Biochemist: The target is a DUF1871 family protein from Paenibacillaceae.

Target sequence: MGQHPSTSQTAILKQKYTELYPQAEALVNAWDPIGLIGGGAPPDEYDCITVQLLELLDQGKNAAEIYEFILQELYDHFGMGLNSVKEENLGSYIKKHKDFSSEIVHWYEELKFTVDLD

Starting minibinder: SEQEEEDERKAKEIIGKIVKRLMEKGRSKEMIRRLIRAAIKKLPILQAVPPERLKEMIEEAIEKAEQ

Here is the predicted structure of the unmutated complex.
């Protein structure tokens, strides 16, 4: 039912996270979970997931919680679930998304640690 | 086979959702076709489906999203 709150809400959240958004966008685009960026999509193609990740990080979510979020997001928006992955590819699929979840949490924690020292 | 039918059902859902989102973002049909072809190369579940069926799914999804 939430048709357009995502477009307007995304813009509001990008403004809230103005200083962090470009770095988070770069991490999400490097992850590129369904290949859209590699295929030539504009760099803001994953903006909805990027701003939601920033909100979760701001709330202090850990890598496991981020992993569960991205699995649900990929299912909700693209129909990609663990049941969509053949058994031979399941291990690498899980590793890819767990590695990204750890990477973005560590990025946020490193940034927060640096700011706190200033 | 039952496995082939299930693979097609999953692929149709994935392609349909990607197309719907790209149409909502105002992407042109030609860009959508290009992006889905790129996604197919990245997503093994889509590679399990014959290419001609995937082409049909892309066009069906675009047509449905225009309605």
């Amino acid at each position: 039912m939430g048709q357009h709150p995502s477009t307007s809400q995304t813009a509001i959240l990008k403004q809230k996270y103005t200083e962090l958004y470009p770095q988070a966008e770069a991490l999400v685009n490097a992850w590129d979970p369904i290949g859209l960026i590699g295929g030539g999509a504009p760099p803001d193609e994953y903006d909805c997931i990027t701003v939601q990740l920033l909100e979760l990080l701001d709330q202090g979510k850990n890598a496991a919680e981020i992993y569960e979020f991205i699995l649900q997001e990929l299912y909700d928006h693209f129909g990609m679930g663990l049941n969509s992955v053949k058994e031979e590819n399941l291990g690498s699929y899980i590793k890819k998304h767990k590695d990204f979840s750890s990477e973005i949490v560590h990025w946020y924690e490193e940034l927060k640690f640096t700011v706190d020292l200033d | 086979s039952e496995q082939e039918e299930e693979d097609e059902r999953k692929a149709k859902e994935i392609i349909g959702k990607i197309v719907k989102r790209l149409m909502e973002k105002g992407r042109s049909k030609e860009m959508i076709r290009r992006l889905i072809r790129a996604a197919i190369k990245k997503l093994p579940i889509l590679q399990a489906v014959p290419p001609e069926r995937l082409k049909e799914m892309i066009e069906e999804a675009i047509e449905k999203a225009e309605q």

Structural biologist: All structures and outcomes here come from computation, not from experimental measurement.

Biochemist: What does Ile18Phe + Arg34Lys + Ile58Tyr do to the binder?

Structural biologist: It is predicted to be very harmful. Phe18, in the first helix, keeps isoleucine's contacts with target Ile34 and Phe78 and adds Leu36, but binder Lys17 loses its hydrogen bond to the target's Asp76 backbone. Position 34 stays marginal and 58 makes no lasting contact, so I suspect crowding by the ring at 18.

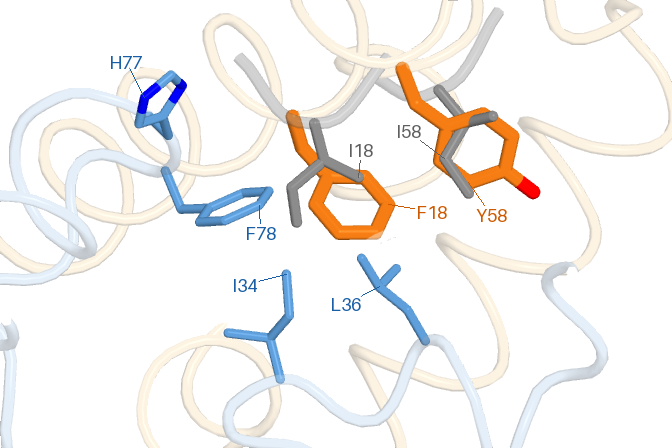
Ile18Phe + Ile58Tyr, with old side chains gray, new ones orange, and target Ile34, Leu36 and Phe78 blue. Here and below, any dashes link polar atoms that lie close in one sampled model; the description keeps to bonds found in a majority of the models.

Biochemist: And Ile18Thr alone?

Structural biologist: That is expected to enhance affinity, and becomes the template for further substitutions. Threonine gives up target Ile34 but stays against Phe78, while binder Glu13 gains a hydrogen bond to target Tyr75. A smaller residue may let the helix settle better. The Lys17 bond disappears here too, so its loss alone cannot explain the previous result.

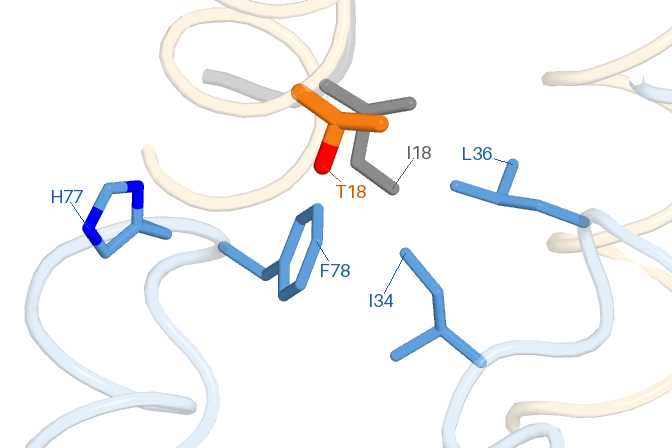
Ile18Thr beside target Ile34 and Phe78.

Biochemist: What about Met31Ile?

Structural biologist: It is expected to be a weaker binder. Methionine, in the second helix, grazes target Pro42; isoleucine does not, and binder Leu35 loses target Leu36. The branched side chain may disturb local packing.

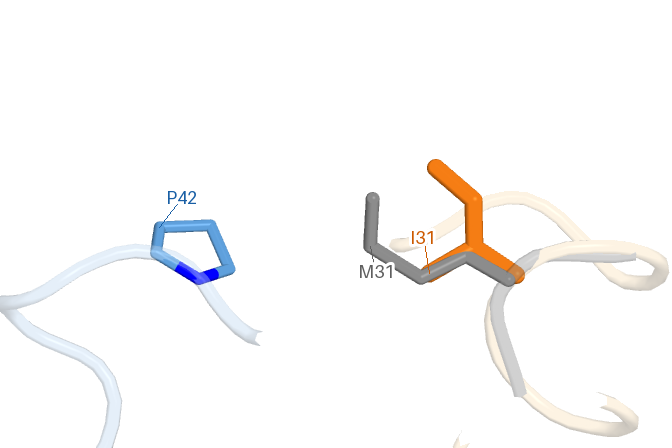
Met31Ile with target Pro42.

Biochemist: How does Glu13Lys + Thr18Phe + Met31Ile fare?

Structural biologist: It is expected to reduce affinity sharply. The binder cannot be placed reliably, so the fate of its contacts with target Tyr75 and Phe78 is unknown. Phe18 and Ile31 are both suspects from earlier variants.

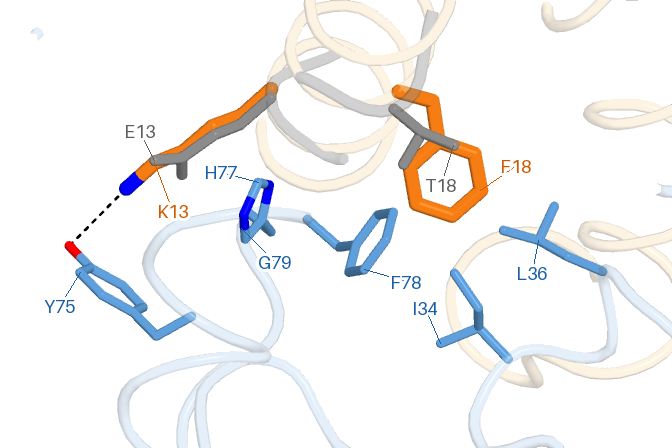
Glu13Lys + Thr18Phe with target Ile34, Tyr75 and Phe78.

Biochemist: And Ile45Val?

Structural biologist: That is predicted to be harmless, but no gain, so the template keeps isoleucine. This third-helix residue trades faint contacts with target Met80 and Ser84 for firmer contact with Ser84, apparently an even exchange.

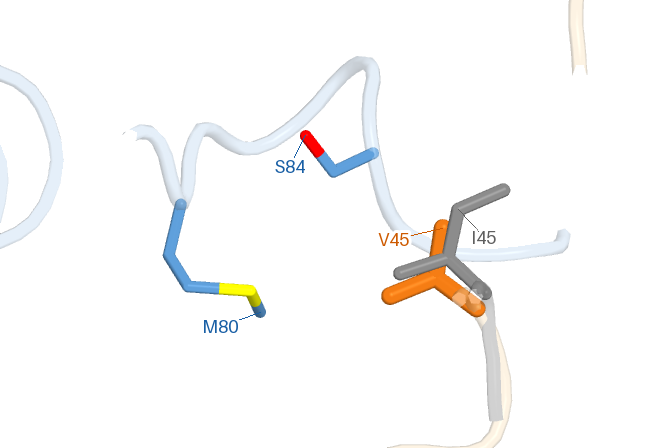
Ile45Val near target Met80 and Ser84.

Biochemist: What happens with Glu13Arg?

Structural biologist: Affinity is expected to stay about level, and Glu13 remains. Arginine also hydrogen-bonds to target Tyr75 and reaches Gly79, but binder Lys17 loses its bond to that tyrosine's backbone. Either charge seems acceptable here.

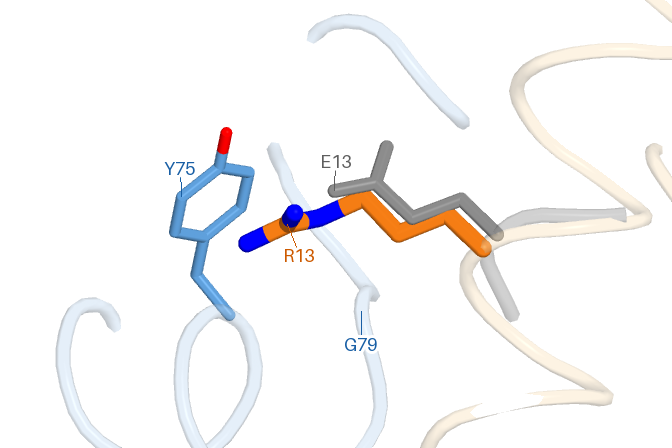
Glu13Arg beside target Tyr75 and Gly79.

Biochemist: What of Gln3Glu + Thr18Phe + Pro51Glu?

Structural biologist: This variant is expected to be a far weaker binder, and it yields no trustworthy bound arrangement. Positions 3 and 51 have no stable target contact in the template. Suspicion falls on Phe18, common to every severe setback so far, although no variant isolates it.

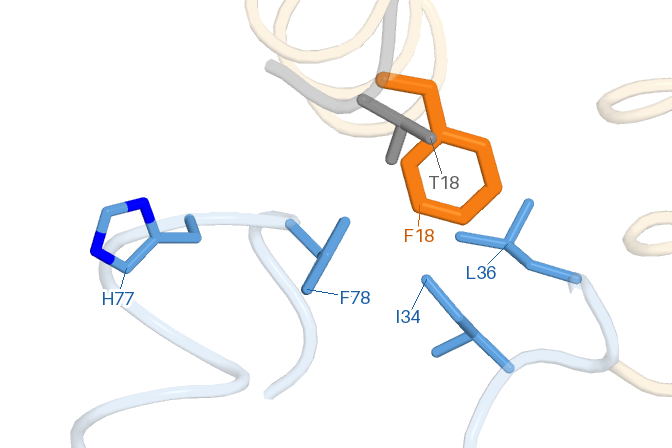
Thr18Phe with target Ile34, Leu36 and Phe78.

Biochemist: And Thr18Ile + Lys42Asn + Lys55Arg?

Structural biologist: The combination is predicted to be harmful. Ile18 regains target Ile34, but binder Glu13 loses its bond to target Tyr75, reversing the earlier trade. Asn42 lacks lysine's hydrogen bond to the target's Asp32 backbone, and position 55 stays off the interface. The result fits a preference for threonine at 18.

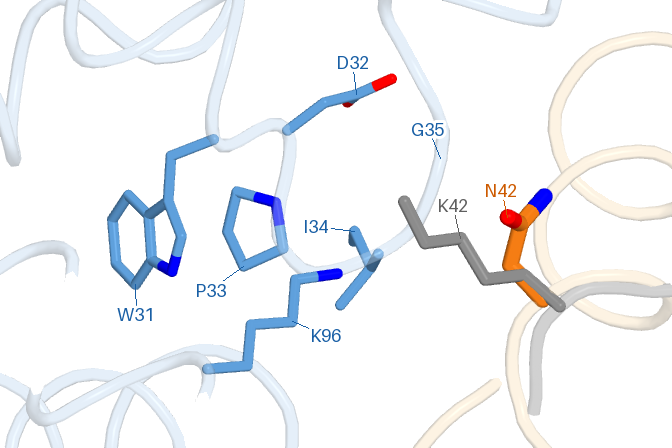
Lys42Asn near target Asp32, Gly35 and Lys96.

Biochemist: How about Thr18Glu + Arg21His + Leu22Lys?

Structural biologist: Together they are expected to reduce affinity. Arg21 forms a salt bridge with target Asp47 and a hydrogen bond with His77; in the shifted complex, His21 only brushes target His4. Lys22 turns leucine's contact with target Glu45 into a salt bridge, but Glu18 puts a charge against target Phe78, which is probably costly.

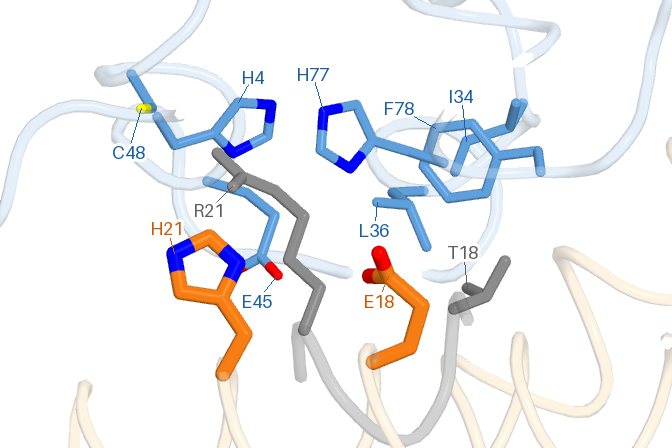
Thr18Glu + Arg21His with target His4, His77 and Phe78.

Biochemist: What does Arg21His + Arg34Gln give?

Structural biologist: It is predicted to be helpful, and both enter the template. Here His21 gives up the bridge to target Asp47 but hydrogen-bonds to His77 and to Glu45's side chain and backbone. Gln34 bonds to the backbone of target Gly39, which arginine merely skims. Histidine's fit seems to depend on its neighbours, though either substitution could supply the gain.

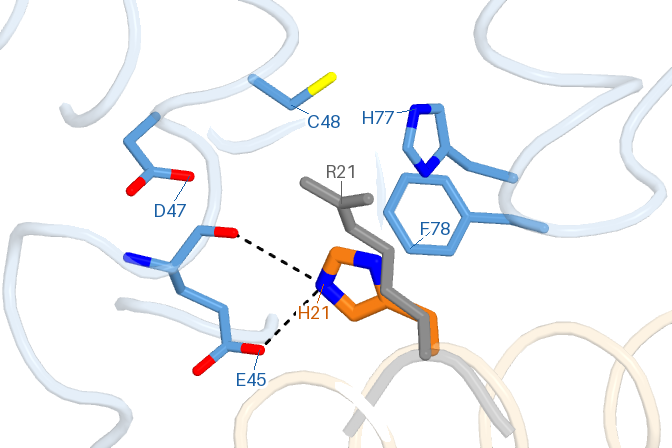
Arg21His among target Glu45, Asp47 and His77.

Biochemist: And Leu22Tyr + Lys25Glu + Ile45Leu?

Structural biologist: That is predicted to be severely harmful. Lys25 pairs with target Asp47 and bonds to the Asp44 backbone; glutamate loses both and is probably repelled by this acidic patch. Tyr22 reaches target Leu36, Phe78 and the Glu45 backbone, while binder His21 loses its bonds to that glutamate. Position 45 remains peripheral.

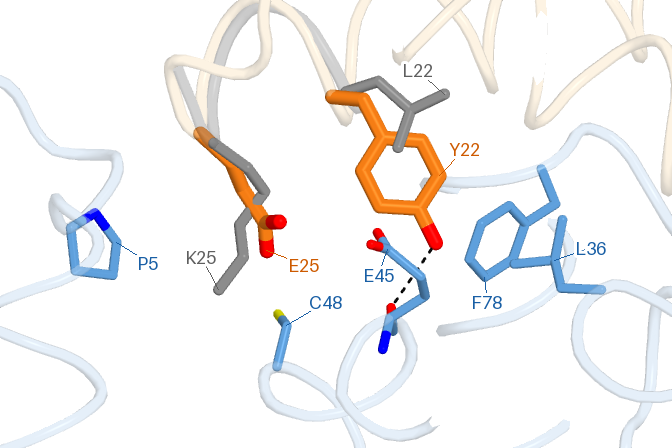
Leu22Tyr + Lys25Glu near target Leu36, Glu45 and Phe78, with the old binder overlaid on the new pose.

Biochemist: What about Lys10Leu + Lys42Ala + Pro50Ala?

Structural biologist: This is expected to be a stronger binder, and becomes the template. Lys10 and Lys42 surrender hydrogen bonds to the backbones of target Asn83 and Asp32, respectively, leaving only light contacts, while position 50 lies outside the interface. Removing Lys42 may relieve repulsion from target Lys96; the contacts otherwise explain little.

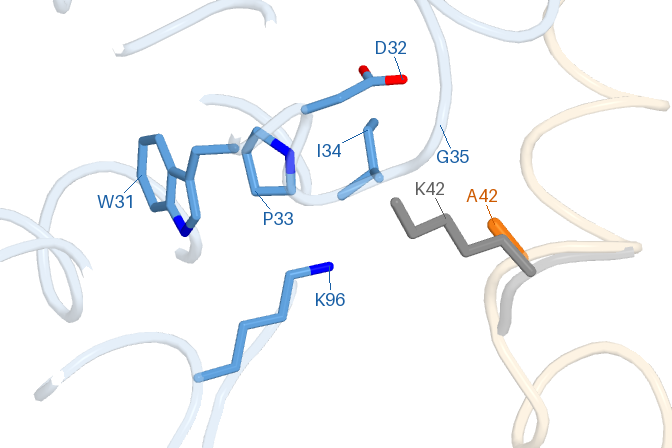
Lys42Ala near target Asp32, Gly35 and Lys96.

Biochemist: How does His21Arg + Leu43Ala compare?

Structural biologist: It is expected to reduce affinity greatly. Arginine keeps target His77 and Phe78 but lacks histidine's bonds to Glu45. Binder Leu43, in a loop, rests against target Ile34 and Met80, whereas alanine scarcely reaches Met80. Both polar and hydrophobic losses probably contribute.

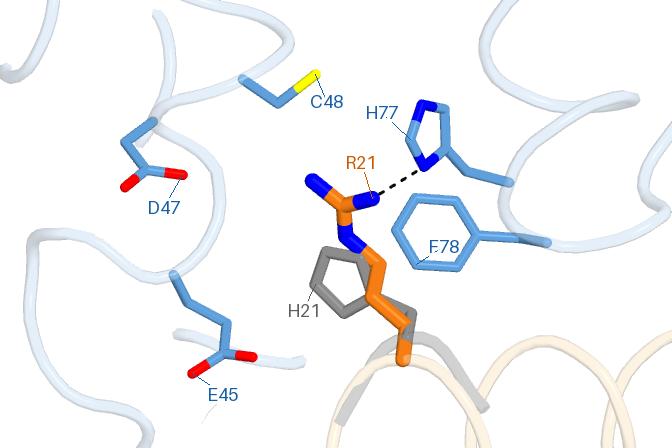
His21Arg with target Glu45, His77 and Phe78.

Biochemist: And Glu13Phe + His21Tyr + Arg27His?

Structural biologist: These are expected to enhance affinity, and all are carried forward. Phe13 exchanges a hydrogen bond to target Tyr75 for packing across Tyr75 and Gly79. Tyr21 keeps the bond to the target's Glu45 backbone and lies against Cys48, His77 and Phe78. His27, in a loop, replaces salt bridges to target Asp44 and Glu45 with a hydrogen bond and packing at Glu45. Broader ring contacts may outweigh the lost charge pairs.

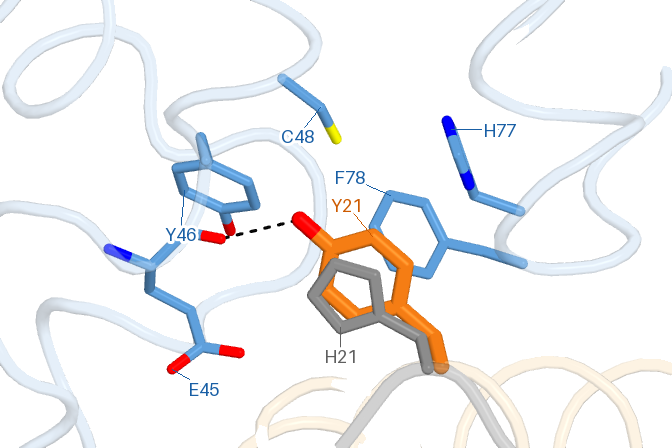
His21Tyr among target Glu45, Cys48, His77 and Phe78.

Biochemist: What comes of Leu10Val + Ile14Arg?

Structural biologist: The pair is predicted to be very harmful, despite added contacts. Val10 sits more firmly against target Ser84, and Arg14 hydrogen-bonds to it. But arginine also takes isoleucine's place against target Gly79 and Met80, where burying a charge may cost more than the bond returns.

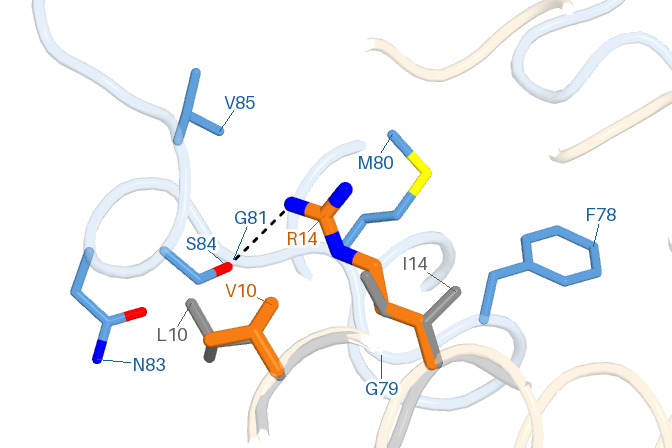
Leu10Val + Ile14Arg near target Gly79, Met80 and Ser84.

Biochemist: And Tyr21Arg + Ala38Glu + Ala42Lys?

Structural biologist: That variant is expected to be a weaker binder. Arg21 holds target His77 but loses Glu45, Cys48 and Phe78, plausibly the main cost. Glu38 leans more on target Gly39 than alanine does, and Lys42 does not recover its bond to target Asp32.

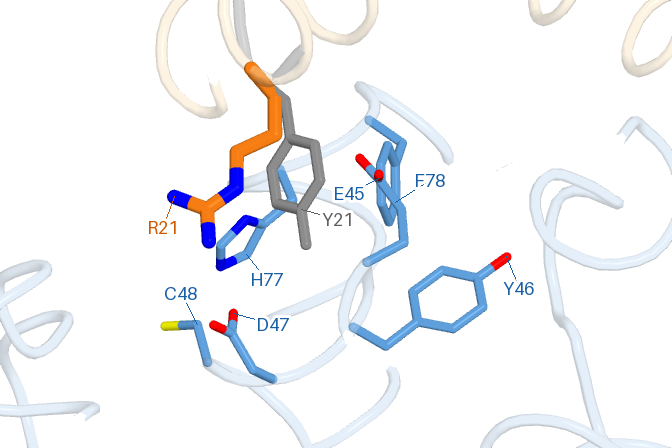
Tyr21Arg with target Glu45, Cys48, His77 and Phe78.

Biochemist: Which design is best overall?

Structural biologist: The template carrying Lys10Leu + Glu13Phe + Ile18Thr + Arg21Tyr + Arg27His + Arg34Gln + Lys42Ala + Pro50Ala, which is expected to be a far stronger binder than the starting design.

Its sequence: SEQEEEDERLAKFIIGKTVKYLMEKGHSKEMIRQLIRAAIKALPILQAVAPERLKEMIEEAIEKAEQ

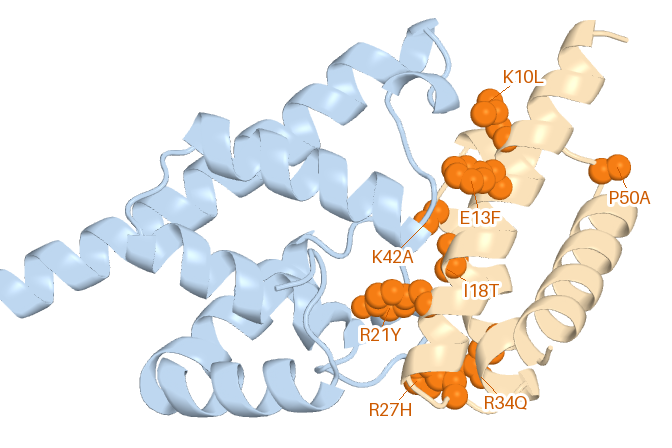
The final complex, with the target pale blue, the binder pale orange and substituted side chains as orange spheres.

Biochemist: So what does this target want from a binder?

Structural biologist: The predictions favor a first helix fitted against the target's Tyr75 to Met80 stretch, with hydrophobic Ile14, small Thr18, and a ring at 21 that can also hydrogen-bond to target Glu45. Position 13 is more permissive. Binder Lys25 and His27 complement the acidic patch around target Glu45 and Asp47, Gln34 bonds to the target backbone, and binder Leu35 and Leu43 cover nonpolar surface.

They disfavor Ile31 and variants with phenylalanine at 18, charge at 14 or 18, an acid at 25, or alanine at 43, though those latter warnings rest on combined substitutions. Fit appears to matter more than simply adding hydrogen bonds or salt bridges.